Q: The target is a DUF4806 domain-containing protein from Ignelater luminosus: MLDNILRNLEVINRVLERPADFPNLPVSNKTEYRCVEEFLSKDENFTYMTKRLSTIGGFNLRNTTMNMLKYLLTSQVAIKLNWSGKDKKPFKKTKMCCAIIDAVKLSYGASGPHTSDLSDKVIKESIQDWLKLAKSMYTYNVKKDT

The starting design is a 75-residue minibinder: SSRDKEIIAFLLDAAKELIESGIEDKDEFLNFVIDKVEEFAEKFGINPEEVAVDLFEIFYEIWEEARERRRRRRQ

Predicted complex (target, then binder):
């Protein structure tokens, strides 16, 4: 029994092995941000990132979403992002955002058609709130450093 | 510890202020949280980015409960 448990843990560990080109996180500039998007364009990398994010955890959907954002993004990058936008690819359409949504749903097992819509709304609002927090904290830190 | 007691006192005072504010608007709530994160960072010498998510969650729960209680009293 114990030997089977250990063997299963080794298999799980190999499945979760980090890809060689896994980016440095959190991203601190536009170049690193774009590199993460390119990394996630490959299905195996997207799957790995989703599973990696799903282990972060939190107290609820809102808190978990924000913890994942903090893991992925610095405030320096966040000030250049918008949830929606007319002229540039909005954050809501990025692979990073898709990975967050999938990872939050994986963590909470939210799959019901009825509850799925409510979960999407909470995740969206959490991302929007976090972007506002990050922009404000970046501005505060810049002023304090001057 | 004395440090922990100061943090708890800060959070309790901020929670009381939030409840008494009667804030219903989300943007006003966010501004409240931002102000408290900055006050916390200044008082305790902590990078506001390290605590912003935690303080947001604490105050969000308090804010929603306060809004719910006000709604019930007005029925």
């Amino acid at each position: 029994m114990l030997d089977n448990i250990l063997r299963n843990l080794e298999v799980i560990n190999r499945v979760l092995e980090r890809p060689a080109d896994f980016p440095n996180l959190p991203v601190s500039n536009k170049t690193e941000y774009r590199c993460v998007e390119e990394f996630l364009s490959k299905d195996e990398n997207f799957t790995y990132m989703t599973k990696r994010l799903s282990t972060i955890g939190g107290f609820n959907l809102r808190n978990t979403t924000m913890n994942m954002l903090k893991y992925l993004l610095t405030s320096q990058v966040a000030i250049k992002l918008n949830w929606s936008g007319k002229d540039k690819k909005p954050f809501k359409k990025t692979k990073m955002c898709c990975a967050i949504i999938d990872a939050v749903k994986l963590s909470y097992g939210a799959s019901g058609p009825h509850t799925s819509d409510l979960s999407d709304k909470v995740i969206k609002e959490s991302i929007q709130d976090w972007l506002k927090l990050a922009k404000s904290m970046y501005t505060y830190n810049v002023k304090k450093d001057t | 510890s004395s440090r922990d007691k100061e943090i708890i006192a800060f959070l309790l005072d901020a929670a009381k202020e939030l409840i008494e504010s009667g804030i219903e608007d989300k943007d006003e709530f966010l501004n409240f949280v931002i102000d408290k994160v900055e006050e916390f960072a200044e008082k305790f010498g902590i990078n506001p980015e390290e605590v912003a998510v935690d303080l947001f969650e604490i105050f969000y729960e308090i804010w929603e409960e306060a809004r719910e209680r006000r709604r019930r009293r007005r029925q």

How does it sit?

A: Its second and third helices lie against a mostly helical site, covering the target's Met66, Leu133 and Met137, with salt bridges to target residues including Arg62 and Asp129. All structures and outcomes here are computed, not measured.

Q: The first round puts isoleucine in place of binder Glu38, which touches target Tyr140, and glutamine in place of Glu57, which meets target Asn60, Arg62 and Asn63. Does the binder hold on any differently?

A: Not really; predicted binding is about equal, so the start remains the baseline. Gln57 loses the salt bridge to target Arg62 but still hydrogen-bonds to Asn60, perhaps enough to compensate. Ile38 stays against target Tyr140.

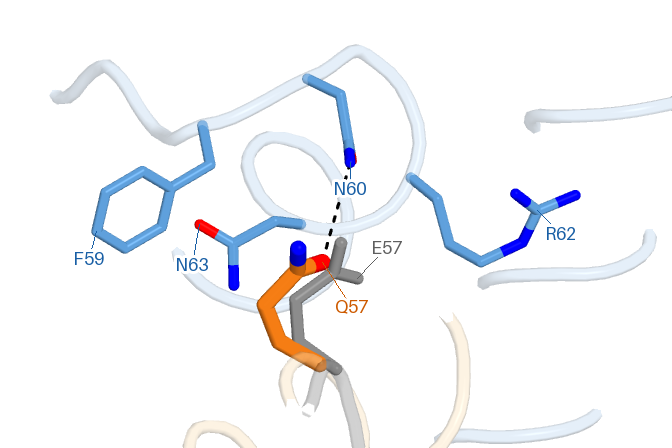
Glutamine replacing Glu57 near target Asn60 and Arg62, with the old side chain gray, the new orange and target residues blue. The close-ups each come from a single predicted structure, whose polar contacts are dashed; the description keeps to bonds found in a majority of the models.

Q: What affinity change is expected from aspartate in place of Glu42, which bonds to target Tyr140 and Lys144, and leucine in place of Glu49, which hydrogen-bonds to target Ser75 and Asn141?

A: A large predicted decrease. Asp42 keeps its partners, while Leu49 touches target Ser75 and Met137 but cannot hydrogen-bond, making it the likelier cause.

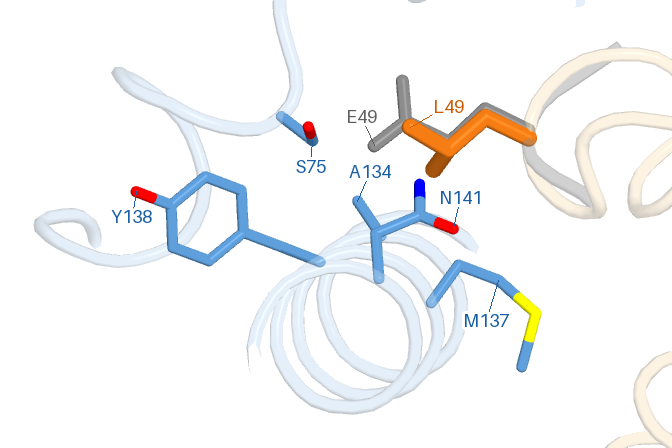
Leucine replacing Glu49 near target Ser75, Met137 and Asn141.

Q: Tell me whether binding changes with glutamine in place of Lys26, which pairs with target Asp129, and leucine in place of Glu57, the partner of target Arg62.

A: It seems to: predicted binding weakens greatly, and the binder finds no reliable placement. Removing both salt bridges may be too costly.

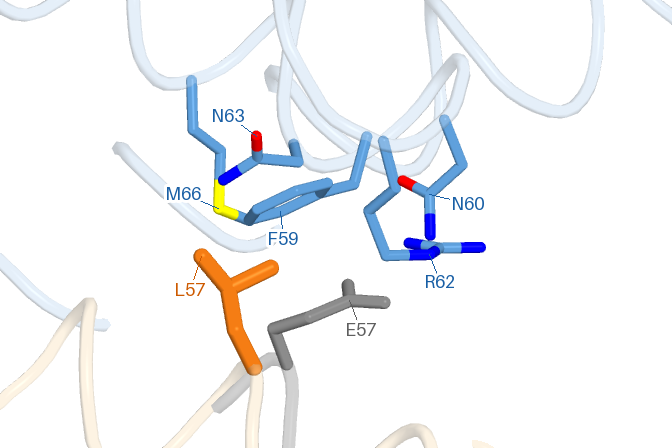
Leucine replacing Glu57 near target Asn60, Arg62 and Asn63.

Q: Take aspartate in place of both Lys26, beside target Asp129, and loop residue Asn47, which hydrogen-bonds to target Asn141. Stronger or weaker?

A: Much weaker in the prediction, with no dependable pose. Asp26 would plausibly repel target Asp129, though Asp47 may contribute.

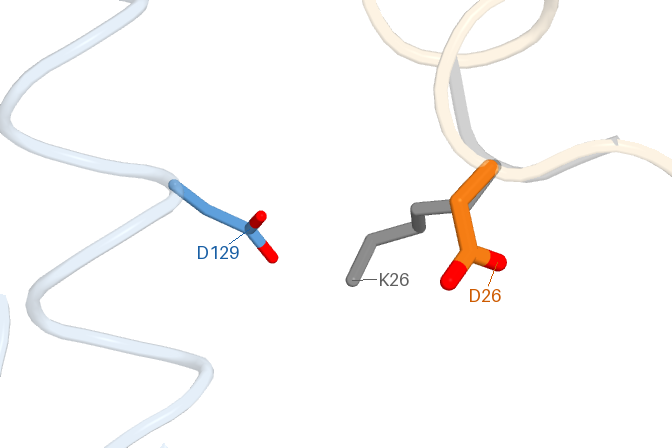
Aspartate replacing Lys26 near target Asp129, overlaid on the baseline pose.

Q: Should we avoid serine in place of Val37, which rests on target Met137, with tryptophan in place of Tyr60, which rests on target Arg62?

A: Yes, predicted binding drops sharply. Both keep their neighbors, so the contacts explain little. Polar serine may suit the greasy methionine poorly.

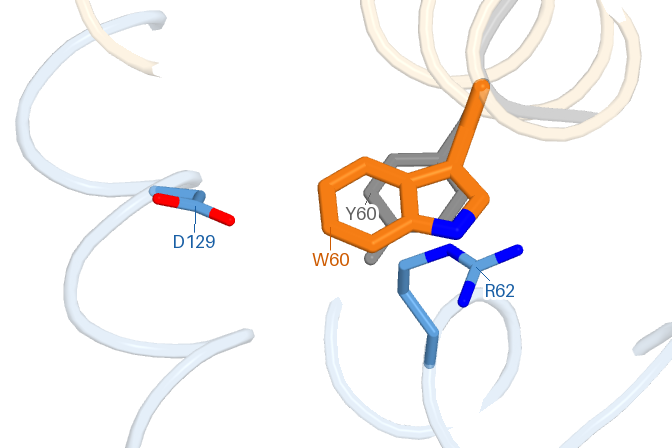
Tryptophan replacing Tyr60 near target Arg62 and Asp129.

Q: Does binding improve with leucine in place of Glu38, next to target Tyr140, and lysine in place of Glu57, next to target Arg62?

A: No, it is predicted to be far worse, and the pose is uncertain. Repulsion between Lys57 and target Arg62 is a likely reason.

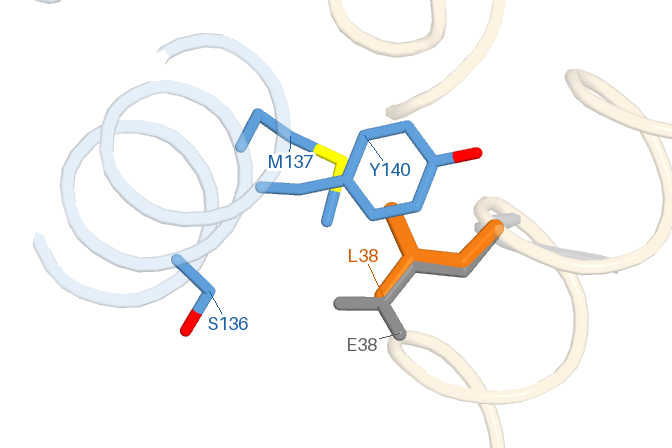
Leucine replacing Glu38 near target Met137 and Tyr140, overlaid on the baseline pose.

Q: Leu30 touches target Lys132, and Phe56 nestles among target Arg62, Met66, Asp129 and Leu133. Does the hold change with valine in place of Leu30 and alanine in place of Phe56?

A: Yes, the modelled binder loses much of its hold and has no settled position. Both side chains shrink, and losing the ring probably leaves a central gap.

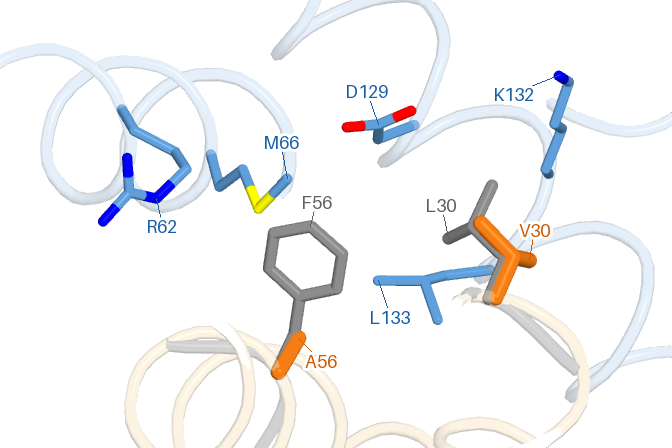
Alanine replacing Phe56 and valine replacing Leu30 near target Met66, Lys132 and Leu133, overlaid on the baseline pose.

Q: What is expected from glutamine in place of Phe56 and arginine in place of Glu57, both touching target Arg62?

A: A steep decrease in predicted affinity, without a trustworthy pose. Lost aromatic packing and facing positive charges could each be responsible.

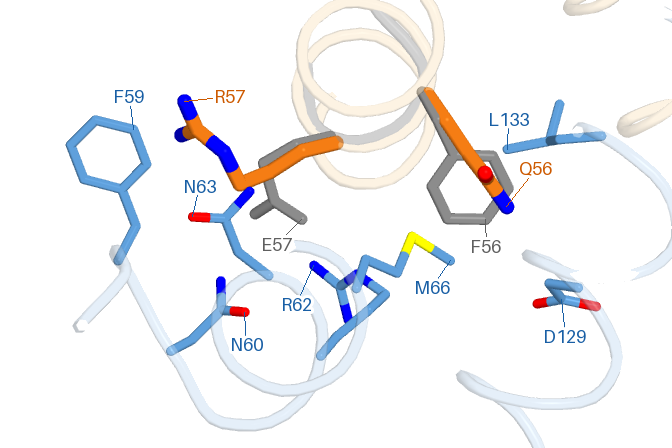
Arginine replacing Glu57 and glutamine replacing Phe56 near target Arg62 and Met66, overlaid on the baseline pose.

Q: Is binding affected by arginine in place of Lys26 and tyrosine in place of Phe56, both contacting target Asp129?

A: It seems so: predicted binding improves, and this becomes the baseline. Arg26 forms salt bridges with target Glu125 and Asp129 and hydrogen-bonds to Gln128. Tyr56 retains the packing against target Met66 and Leu133 and adds a hydrogen bond to Asp129. Each extends the original chemistry, so either may help.

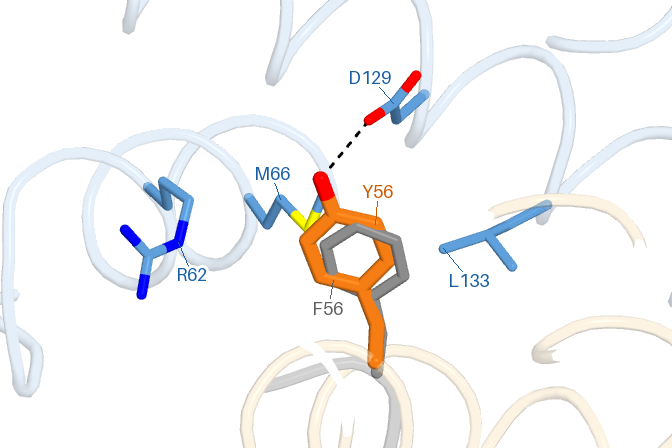
Tyrosine replacing Phe56 near target Met66, Asp129 and Leu133.

Q: Next comes arginine in place of Leu30, now against target Asp129, Lys132 and Leu133, with aspartate in place of Asn47, bonded to target Asn141. Stronger or weaker?

A: Far weaker, as computed. Asp47 keeps its hydrogen bond. Arg30 pairs with target Asp129 but leaves Leu133 and approaches positive Lys132, probably a poor trade.

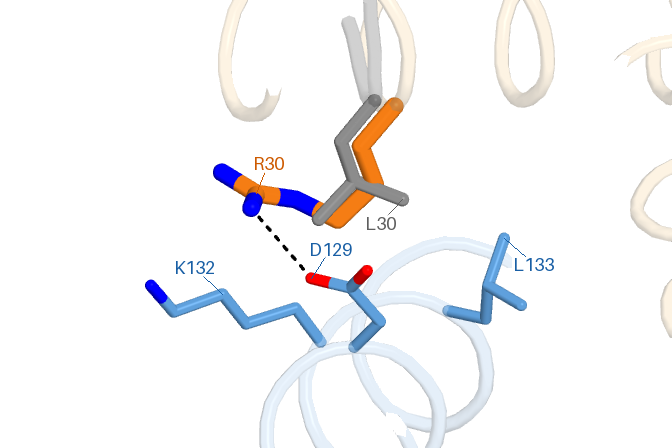
Arginine replacing Leu30 near target Asp129, Lys132 and Leu133.

Q: Should we avoid lysine in place of Glu38, against target Tyr140, with proline in place of Glu57, bonded to target Asn60 and Arg62?

A: Yes, expected binding falls steeply. Lys38 touches target Met137 and Tyr140. Pro57 stays in contact but forfeits both bonds and may distort its helix.

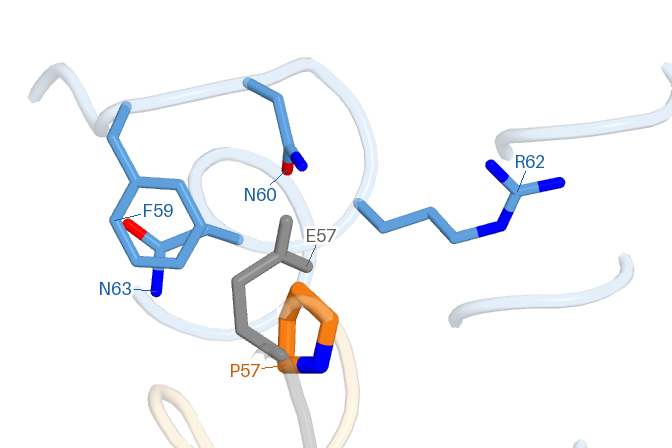
Proline replacing Glu57 near target Phe59, Asn60 and Arg62.

Q: Does it help to put phenylalanine in place of Glu49, which meets target Ser75 and Met137, and glutamine in place of Glu57, paired with target Arg62?

A: No, predicted binding is worse. Phe49 reaches target Trp130 and Ala134 but loses the Ser75 hydrogen bond, while Gln57 loses its salt bridge. Gln57 appeared in a neutral pair earlier, so suspicion leans toward Phe49.

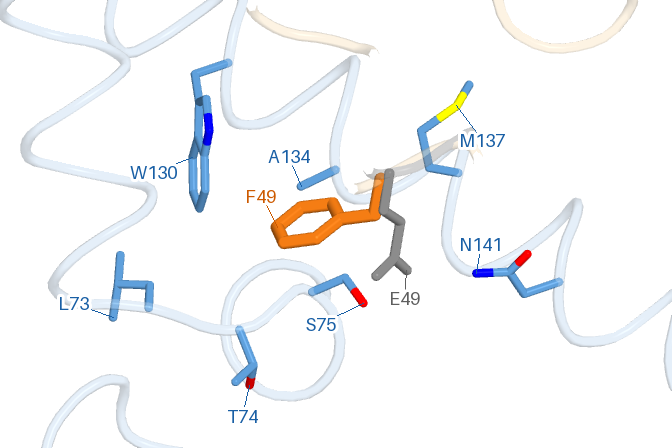
Phenylalanine replacing Glu49 near target Ser75, Trp130 and Ala134.

Q: Does the hold differ with leucine in place of Asn47, bonded to target Asn141, and asparagine in place of Glu57, bonded to target Asn60 and Arg62?

A: Yes, the predicted grip loosens. Leu47 makes no lasting contact, and Asn57 keeps target Asn60 but gives up the salt bridge. Either loss could matter.

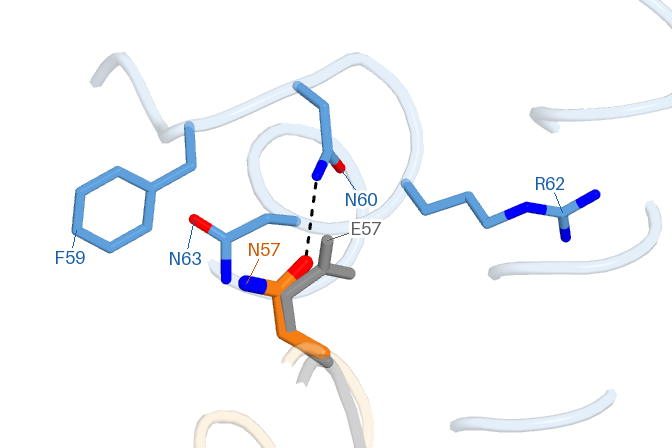
Asparagine replacing Glu57 near target Asn60, Arg62 and Asn63.

Q: What affinity change follows from lysine in place of Arg26, which spans target Glu125, Gln128 and Asp129, and phenylalanine in place of Tyr60, against target Arg62?

A: A predicted decrease. Lys26 reaches only target Asp129, while Phe60 still leans on Arg62. Arginine's broader bonding probably matters, though the missing hydroxyl might too.

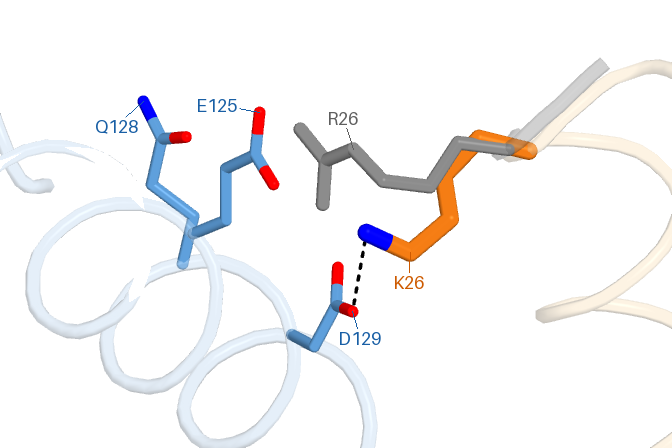
Lysine replacing Arg26 near target Glu125, Gln128 and Asp129.

Q: Tell me whether binding responds to asparagine in place of Ala52, touching target Met137, and tryptophan in place of Tyr60, touching target Arg62.

A: It seems to: modelled binding weakens. Both retain those contacts, leaving the cause unclear, although polar Asn52 may fit its nonpolar surroundings badly.

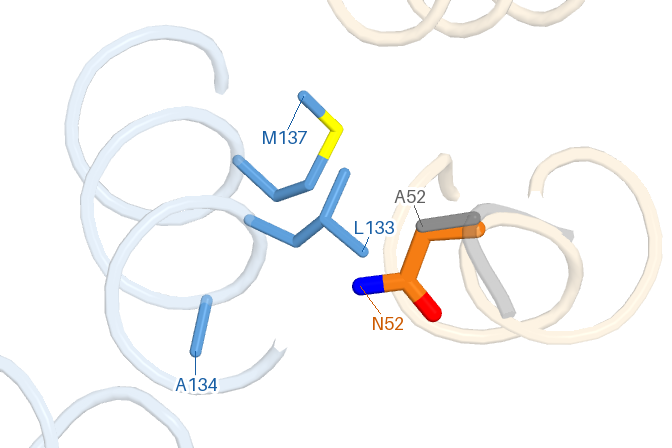
Asparagine replacing Ala52 near target Leu133, Ala134 and Met137.

Q: Now isoleucine in place of Glu38, on target Tyr140, and methionine in place of Ala52, on target Met137. Stronger or weaker?

A: Stronger by prediction, and both substitutions enter the baseline. Met52 spreads across target Trp130, Leu133, Ala134 and Met137, and Ile38 covers Met137 as well as Tyr140. Fuller hydrophobic packing likely explains it, though their separate shares are unknown.

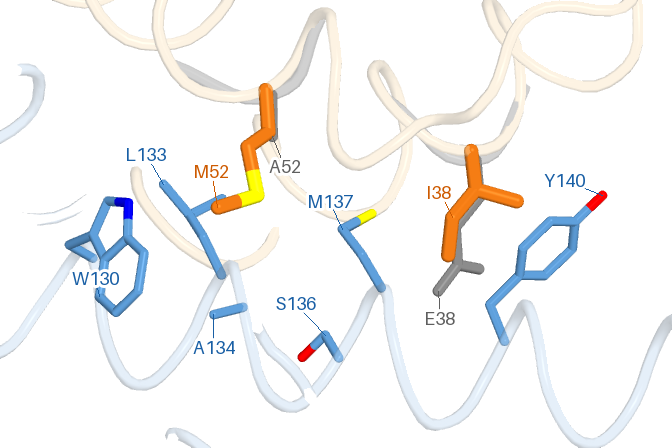
Methionine replacing Ala52 and isoleucine replacing Glu38 near target Trp130, Met137 and Tyr140.

Q: Ile34 lies on target Lys132, Ser136 and Met137, while Tyr56 contacts target Arg62, Met66, Asp129 and Leu133. Should leucine in place of Ile34 with glutamine in place of Tyr56 be avoided?

A: Yes, computed binding drops heavily. Leu34 loses target Lys132. Gln56 hydrogen-bonds to target Arg62 and still touches Met66 and Leu133, but abandons Asp129. As before, the ring appears hard to replace.

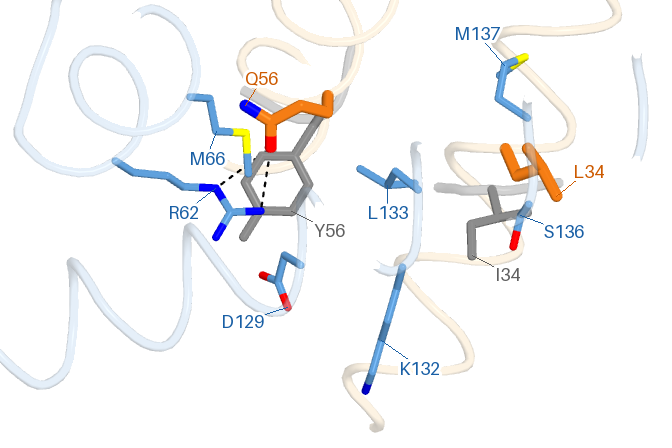
Glutamine replacing Tyr56 and leucine replacing Ile34 near target Arg62, Asp129 and Met137.

Q: Does binding improve with tyrosine in place of Pro48, against target Met137, Tyr140 and Asn141, and arginine in place of Glu49, bonded to target Ser75 and Asn141?

A: No, it is predicted to worsen. Tyr48 bonds to target Ser75 but leaves Tyr140, and Arg49 turns to the backbone of target Lys70 and Leu73. Binder Asn47 and Met52 also lose contacts, suggesting a disturbed local fit.

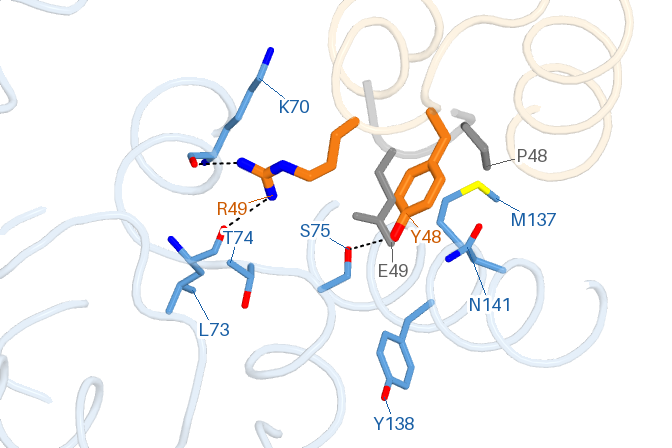
Arginine replacing Glu49 and tyrosine replacing Pro48 near target Lys70, Ser75 and Asn141.

Q: Which design is best overall?

A: The one carrying Arg26, Ile38, Met52 and Tyr56, predicted to bind far better than the start, with a confidently modelled interface: SSRDKEIIAFLLDAAKELIESGIEDRDEFLNFVIDKVIEFAEKFGINPEEVMVDLYEIFYEIWEEARERRRRRRQ

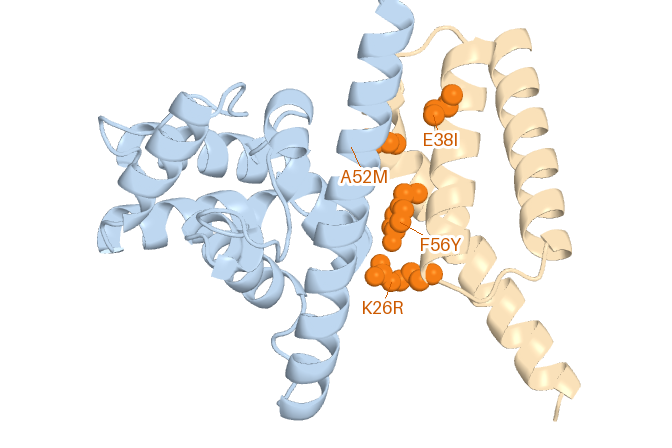
The final complex, target pale blue and binder pale orange, with side chains that differ from the start as orange spheres.

Q: What does this target want from a binder?

A: The predictions favor a hydrophobic center with matched polar edges, although paired substitutions leave individual effects uncertain. Binder Leu30, Ile34, Val37, Ile38, Pro48 and Met52 cover the target stretch from Trp130 to Tyr140, especially Met137. Binder position 56 favors an aromatic ring over target Met66 and Leu133, with tyrosine also bonding to Asp129.

Around the edge, they favor binder Arg26 facing target Glu125 and Asp129, binder Asn47 and Glu49 hydrogen-bonding around target Asn141 and Ser75, and binder Glu57 and Tyr60 beside target Arg62. Glutamine may be tolerable at 57.

They disfavor shrinking central side chains or making them polar, trading edge hydrogen bonds for hydrophobic bulk, and putting like charges together: an acid at binder position 26, or a base at 30 or 57.